An exposed tryptophan marks one end of the binding site on this target, a bacterial polymerase beta nucleotidyltransferase domain-containing protein. From there the surface runs across an acidic middle, with a lysine at its rim, to a second hydrophobic patch.

Target sequence: MNKAFGLSAQDRKKIISVFQKFPEVERVVIYGSRAKGNYRPASDIDLTIMNRVGWQTFLSIENALDDVLLPYKIDLSIYDQIDNPDLVDHIQRVGTVFYEKESGK

The starting design is a helical minibinder of 75 residues: SIYRRLYRLLDEESQRYAERFLRAYRRGGVSAEASAALYELRRTVRRRIGDDEEAYRLFMQIKHRFKARRLRAEQ

This is the structural model for those sequences.
Amino acid sequence: MNKAFGLSAQDRKKIISVFQKFPEVERVVIYGSRAKGNYRPASDIDLTIMNRVGWQTFLSIENALDDVLLPYKIDLSIYDQIDNPDLVDHIQRVGTVFYEKESGK
Amino acid sequence: SIYRRLYRLLDEESQRYAERFLRAYRRGGVSAEASAALYELRRTVRRRIGDDEEAYRLFMQIKHRFKARRLRAEQ
């Protein structure tokens, strides 16, 4: 089953290409309505980086995502820095791998 | 509070966006207005962040709380 999250293949590839530029990023999970399947066309793209990345790397990723100029709001976080337990529980329940770095590269 | 800690770190322009978010949230909770105001606040905090890592971390905590409540309301 192709998990498209209500996004075109082109738009998914553009977002993934951003993460691929940052070797520190190992795994990104999508959550929220697009992972649940109850999204609207304008729904946020809710992403969380599952591994640790430095502050400057995180800012650079956000800048790169902003520069893709997609017609979506992208909400990026670092999973281990989320201190709201309801949000963590939601991600654990519905989170789906969006990007995972290839091993051996 | 997290809001007051963030507010004290912001310049006057960014404080106006923080006030707009708080007013919108108090008026209508997790609404389109509050969401837009929070997004605008992100942009202003990001613009000034070189040495303001603490400000962005506090903003992220507010964002996470807002997101959690929005997702709950959408159930």

Every structure and outcome here is a model's prediction, and none has been checked by experiment.

The binder meets the target with helices 3 and 4. Helix 3 passes target K73, E62, D66 and L59. Helix 4 stretches from target W55, over the acidic cluster of D44, D46 and D75, to L87, Y31 and H90. Each trial alters the running best, initially the starting design, and its substitutions are carried forward only if it scores above that design.

## Trial 1: S35L+Q75W

Binder S35, on helix 3, hydrogen-bonds to target K73, while the terminal Q75 grazes target K36 and R93. With S35L+Q75W, the design scores below the running best. The tryptophan rests against target K36, but leucine cannot keep the hydrogen bond, and binder R70 loses its salt bridge to target D44. These polar losses may outweigh the packing at the tail.

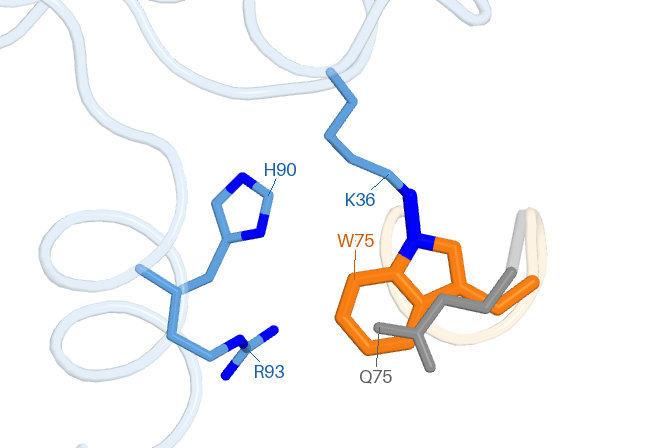
Q75W near target K36, H90 and R93, with the old side chain gray, the new one orange and target residues blue. Only one of the repeated predictions is pictured each time, with dashes for its possible hydrogen bonds; the description keeps to bonds found in a majority of the models.

## Trial 2: Q75L

Q75L alone replaces the terminal glutamine that brushes target K36 and R93. The result scores level with the running best. Leucine only skims target K36, which suggests that the chain end is too loosely engaged for this hydrophobic side chain to matter.

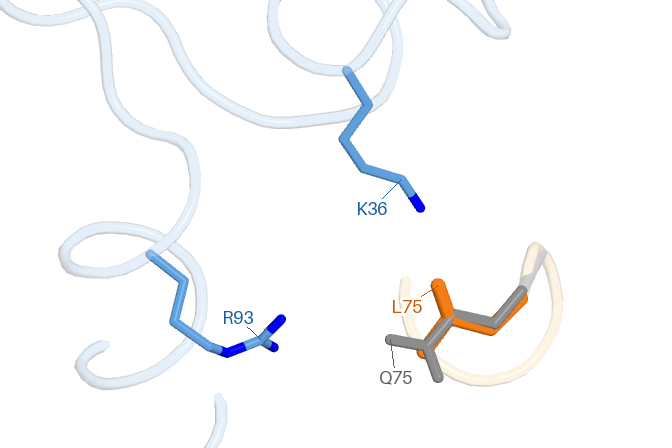
Q75L beside target K36 and R93.

## Trial 3: I49T+L71M

I49T+L71M alters two hydrophobic residues: binder I49 on helix 3 lies against target W55 and L59, and binder L71 on helix 4 against target Y31 and H90. The pair scores about even with the running best. Threonine holds no lasting contact, whereas methionine keeps the leucine's partners and adds target G32. A loss and a gain may cancel, or both may be minor.

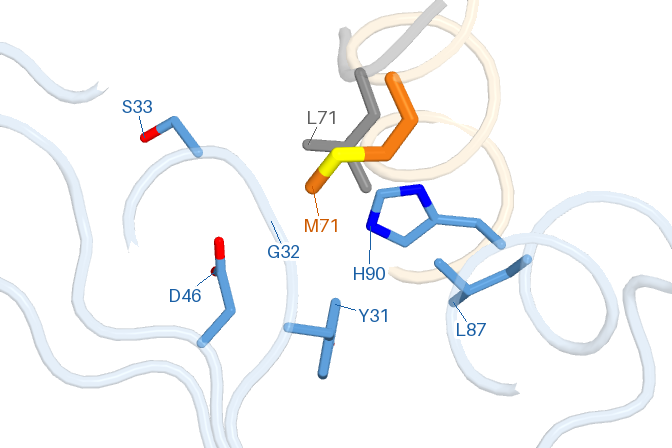
L71M among target Y31, G32, L87 and H90.

## Trial 4: E53R

Binder E53, early in helix 4, leans on target W55, and E53R reverses its charge. This scores above the running best and is carried forward. Arginine lies against the same tryptophan, while binder R46 trades a hydrogen bond to the backbone of target L59 for a salt bridge with target D66. Removing a negative charge probably helps beside an electron-rich aromatic ring on a largely acidic surface.

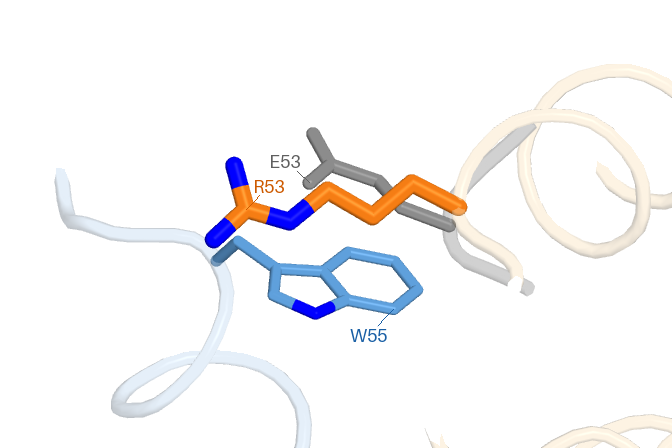
E53R next to target W55.

## Trial 5: G50E

G50E adds an acidic side chain late in helix 3, where the glycine has only a glancing contact with target W55. It scores below the running best. The glutamate finds no stable partner, and binder Y56 comes away from target L59. The added bulk or charge may disturb nearby packing in this design.

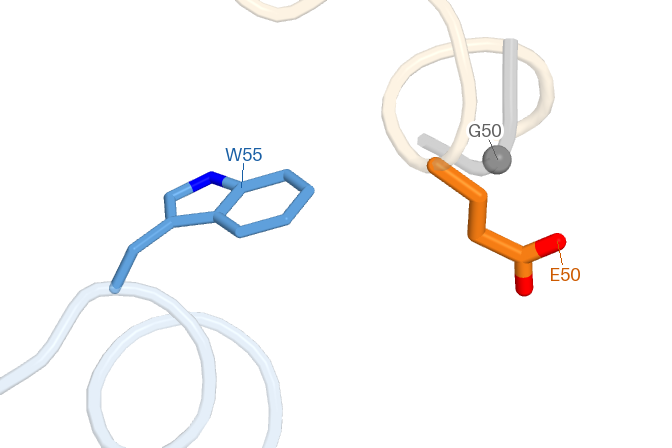
G50E and target W55.

## Trial 6: K63D+K67R+E74Q

K63D+K67R+E74Q falls entirely on helix 4. Binder K63 pairs with target D75 and hydrogen-bonds to the backbone of target L76, binder K67 bridges target D44, D46 and D75, and binder E74 skims target S33 and N38. The variant scores far below the running best.

The new aspartate loses the lysine's contacts, and the glutamine stays peripheral. Binder R67 hydrogen-bonds to target Y31 and the L76 backbone but forms no salt bridges, although binder R70 picks up target D46 and D75. Taking both lysines from the acidic cluster while adding an acid is the likely cost, but the substitutions cannot be judged separately.

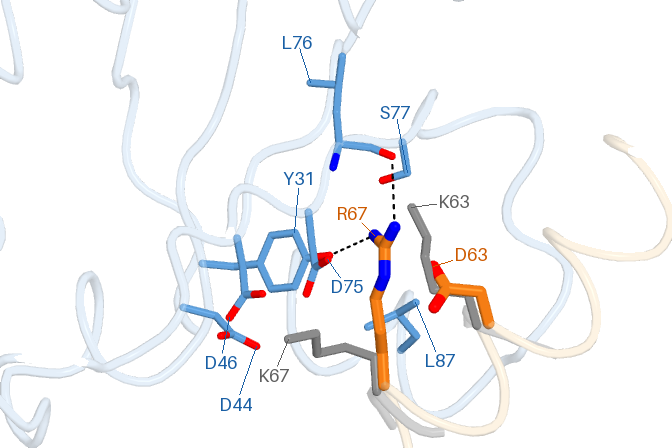
K63D+K67R with target Y31, D44, D46, D75 and L76.

## Trial 7: A36D+R46Q

On helix 3, binder A36 hardly reaches target K73, while binder R46 forms salt bridges with target E62 and D66 and contacts target L59 and N63. A36D+R46Q scores above the running best and takes its place. The aspartate forms a salt bridge with target K73, and binder S35 regains its hydrogen bond to that lysine. Glutamine keeps only a hydrogen bond to target N63. The gain plausibly arises around the lysine, though this pair alone cannot establish that.

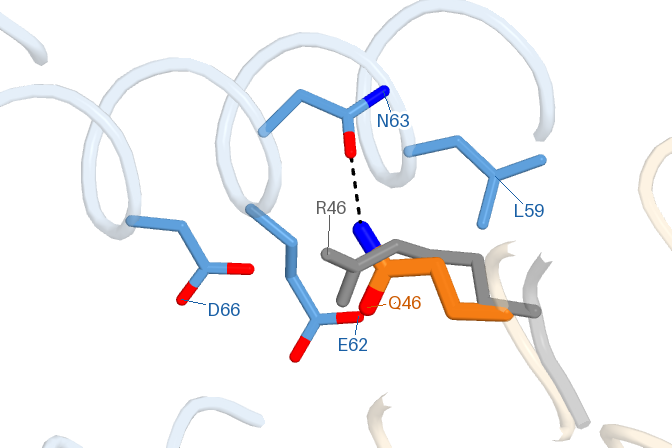
R46Q facing target L59, E62, N63 and D66.

## Trial 8: S35D+H64F

S35D+H64F replaces the serine bonded to target K73 and a helix 4 histidine that sits against target I82 and L87. Together they score below the running best. Binder D35 pairs with the lysine but also comes close to the like-charged target D44. Phenylalanine adds target S77, while binder A68 loses touch with target L87. Either charge repulsion or the larger ring could be responsible.

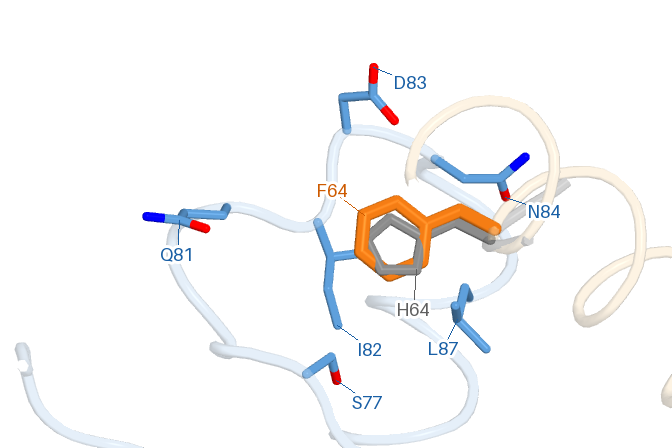
H64F among target S77, I82, N84 and L87.

## Trial 9: D36R+R65K+A68V

Binder D36 pairs with target K73; on helix 4, binder R65 brushes target N84 and binder A68 rests on target L87. The combination D36R+R65K+A68V scores below the running best. Valine extends its packing to target D86 and the new lysine changes little, but the salt bridge and the binder S35 hydrogen bond to target K73 both disappear. Facing that lysine with another positive charge is the likeliest problem.

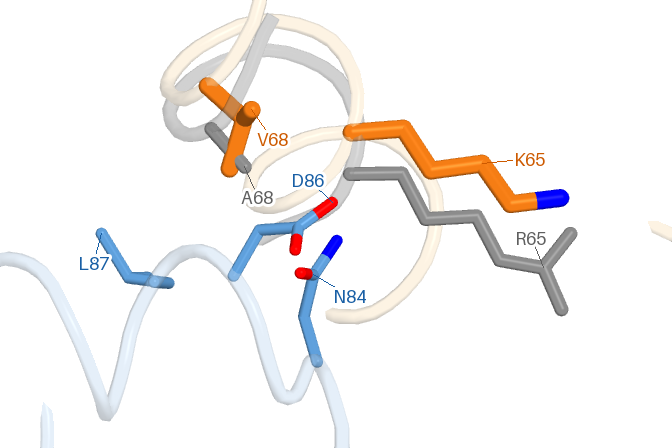
R65K+A68V near target N84, D86 and L87.

## Trial 10: Q46L+Y56R+K67E

Q46L+Y56R+K67E spans both helices. Binder Q46 hydrogen-bonds to target N63, binder Y56 lies on target W55 and F58 and bonds to target E62, and binder K67 engages the acidic cluster. This design scores below the running best. Leucine settles against target L59 and E62, arginine retains only target W55, and glutamate sits close to target D46 and D75. Repulsion there and the loss of the tyrosine's contacts may both contribute.

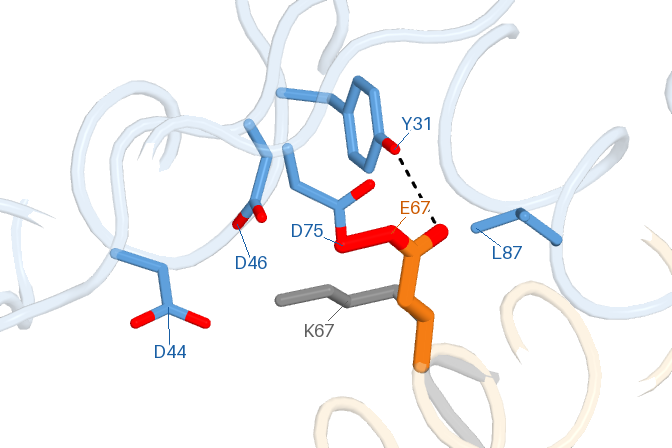
K67E with target Y31, D44, D46 and D75.

## Trial 11: D36A+K63H

Binder D36 is paired with target K73, and binder K63 with target D75 and the L76 backbone. Changing both, as D36A+K63H, gives a design that scores below the running best. Alanine loses hold of the target. Histidine hydrogen-bonds to target D75 but, being shorter and mostly neutral, supplies neither the salt bridge nor the backbone bond. Binder R42 takes those over and abandons target D66. Lost charge pairing at either position could explain the drop.

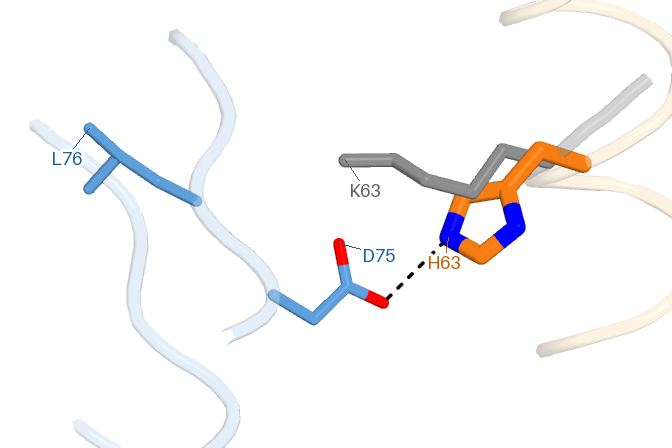
K63H beside target D75 and L76.

## Trial 12: Q46R

Q46R restores the original arginine where glutamine hydrogen-bonds to target N63. It scores on a par with the running best. The salt bridges to target E62 and D66 return without evident benefit, which the contacts do not explain. Since the two residues perform alike here, A36D probably accounts for the gain in trial 7.

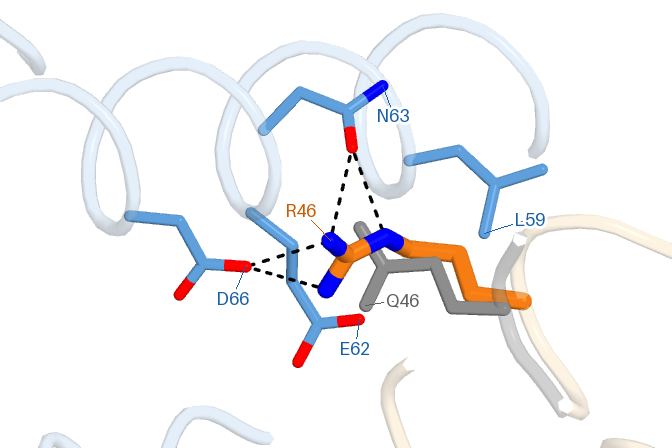
Q46R facing target L59, E62, N63 and D66.

## Trial 13: R53Q+Y56W

Binder R53 and Y56 both lie against target W55, and the tyrosine also meets target F58 and E62. R53Q+Y56W scores level with the running best. Both new residues keep the packing, though the hydrogen bond to target E62 goes. Unless the substitutions offset each other, binder position 53 may benefit more from shedding its acid than from carrying a positive charge.

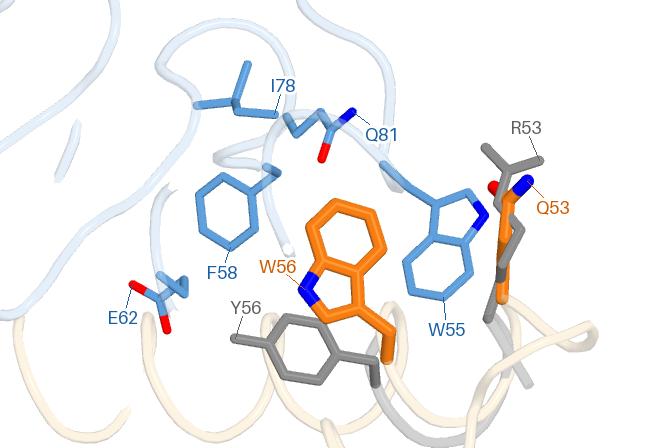
R53Q+Y56W around target W55, F58 and E62.

## Trial 14: Y39W+Q46R+I49A

Y39W+Q46R+I49A runs along helix 3. Binder Y39 rests on target K73, binder Q46 bonds to target N63, and binder I49 by now has no consistent contact. The variant scores above the running best, and all three substitutions are kept.

Tryptophan spreads across target K73, I74 and D75. Arginine pairs with target E62 and hydrogen-bonds to target N63 and the L59 backbone. Alanine touches target L59 and makes a backbone hydrogen bond to target W55. A broader ring and a smaller residue near the helix end may seat the helix more closely. Q46R made little difference alone, but neither of its companions is isolated.

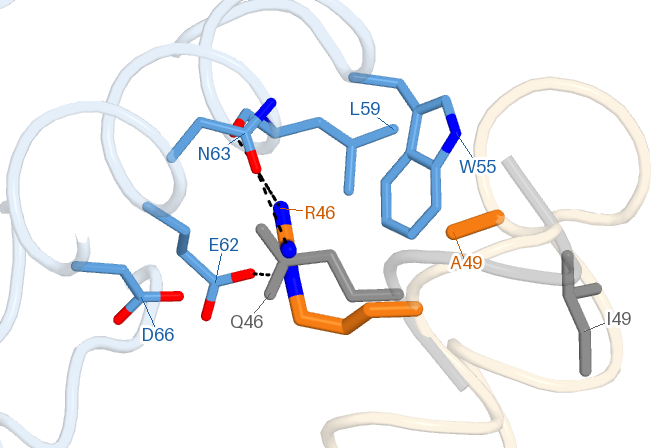
Q46R+I49A with target W55, L59, E62 and N63.

## Trial 15: R43K+G50E+R65N

Binder R43 on helix 3 has no regular partner, binder G50 now grazes target Q56 and L59, and binder R65 brushes target N84. With R43K+G50E+R65N, the design scores about even with the running best. Asparagine gains a hydrogen bond to target N84, and the other two positions stay at the margin. An exposed hydrogen bond competes with water, which may limit its value.

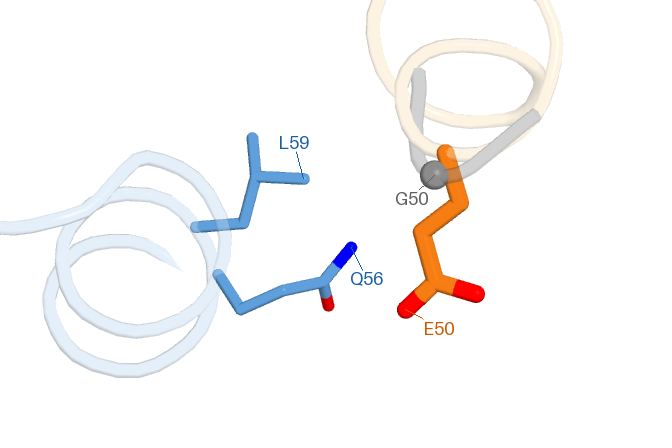
G50E near target Q56 and L59.

## Trial 16: R65N

R65N by itself shortens the helix 4 side chain that skims target N84. The outcome is a design that scores level with the running best. The hydrogen bond to target N84 forms again, while binder S35 loses its bond to target K73. The asparagine appears to be tolerated without adding much.

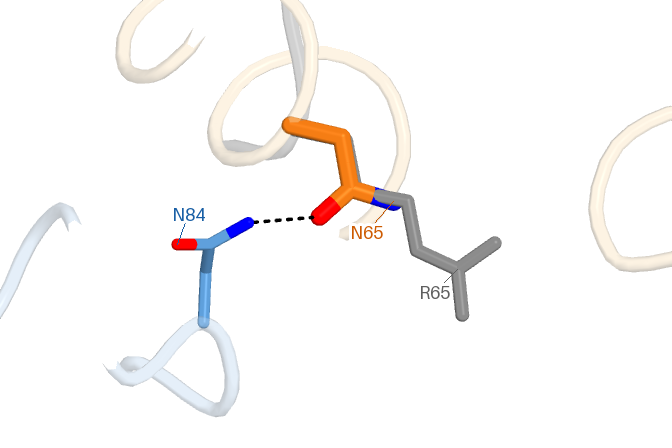
R65N beside target N84.

## Trial 17: R27A

R27A trims a helix 2 arginine that has no sustained contact with the target. It scores much the same as the running best. Alanine makes no contact either, so the position probably lies too far from the interface to matter.

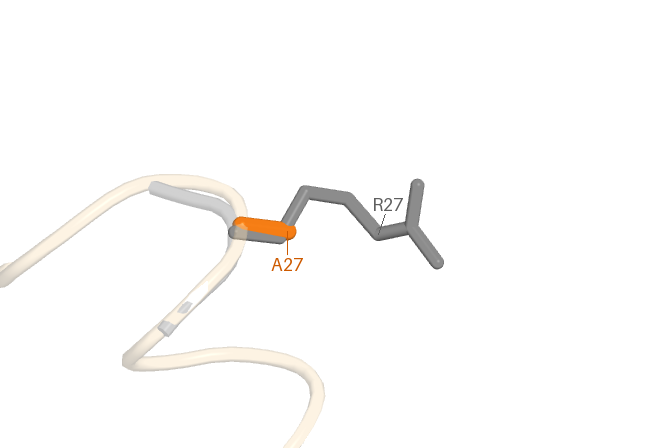
R27A, with no target residue near enough to be drawn.

## Trial 18: G50E

G50E is applied alone again, with the glycine now lightly touching target Q56 and L59. This time it scores on a par with the running best. Glutamate keeps those faint contacts, and binder Y56 stays on target L59. The penalty in trial 5 therefore seems to depend on the surroundings, perhaps on how helix 3 sits before I49A and the other intervening substitutions.

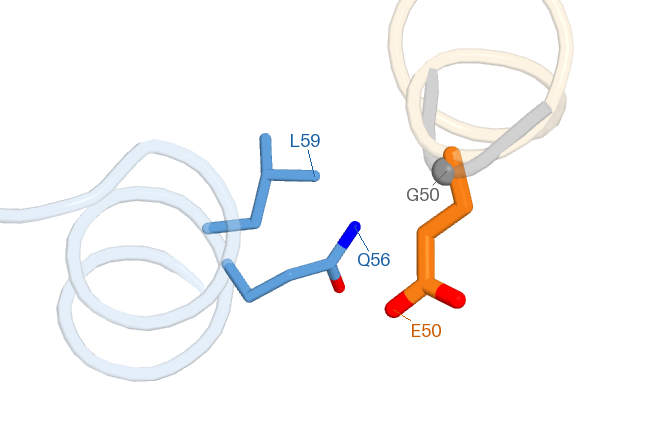
G50E alongside target Q56 and L59.

## The final design

The overall best comes from trial 14. It carries A36D+Y39W+I49A+E53R, scores far above the starting design and has a confidently predicted interface.

Final sequence: SIYRRLYRLLDEESQRYAERFLRAYRRGGVSAEASDALWELRRTVRRRAGDDREAYRLFMQIKHRFKARRLRAEQ

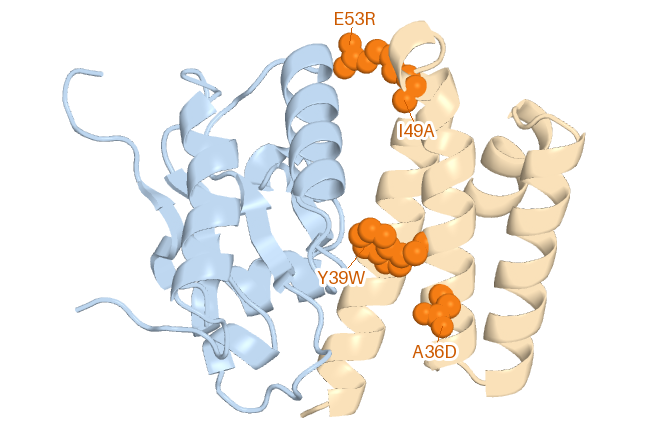
The final complex, with the target pale blue, the binder pale orange and side chains that differ from the start as orange spheres.

## What this target wants

The predictions favor lysines at binder positions 63 and 67, reaching into the cluster of target D44, D46 and D75. Every variant that replaces either scores lower, although each also carries other substitutions. Around target K73, they favor an acid at binder position 36, serine at 35 and a broad aromatic ring at 39.

Near target W55 and L59, the preferred binder has an aromatic residue at 56, a non-acidic one such as arginine at 53, and alanine at 49. Binder R42 and R46 complement target E62, with R42 also reaching target D66, though glutamine serves about as well at 46 where the two are compared. Binder M60, H64, A68 and L71 supply packing from target F58 across to L87 and H90.

The predictions argue against acids at binder positions 53, 63 and 67, an acid at 35 beside target D44, and a positive charge at binder position 36. The substitutions tried at binder positions 27, 43, 50, 65 and 75 bring no gain, so matching the target's charges looks a better route to predicted affinity than adding contacts at the edges.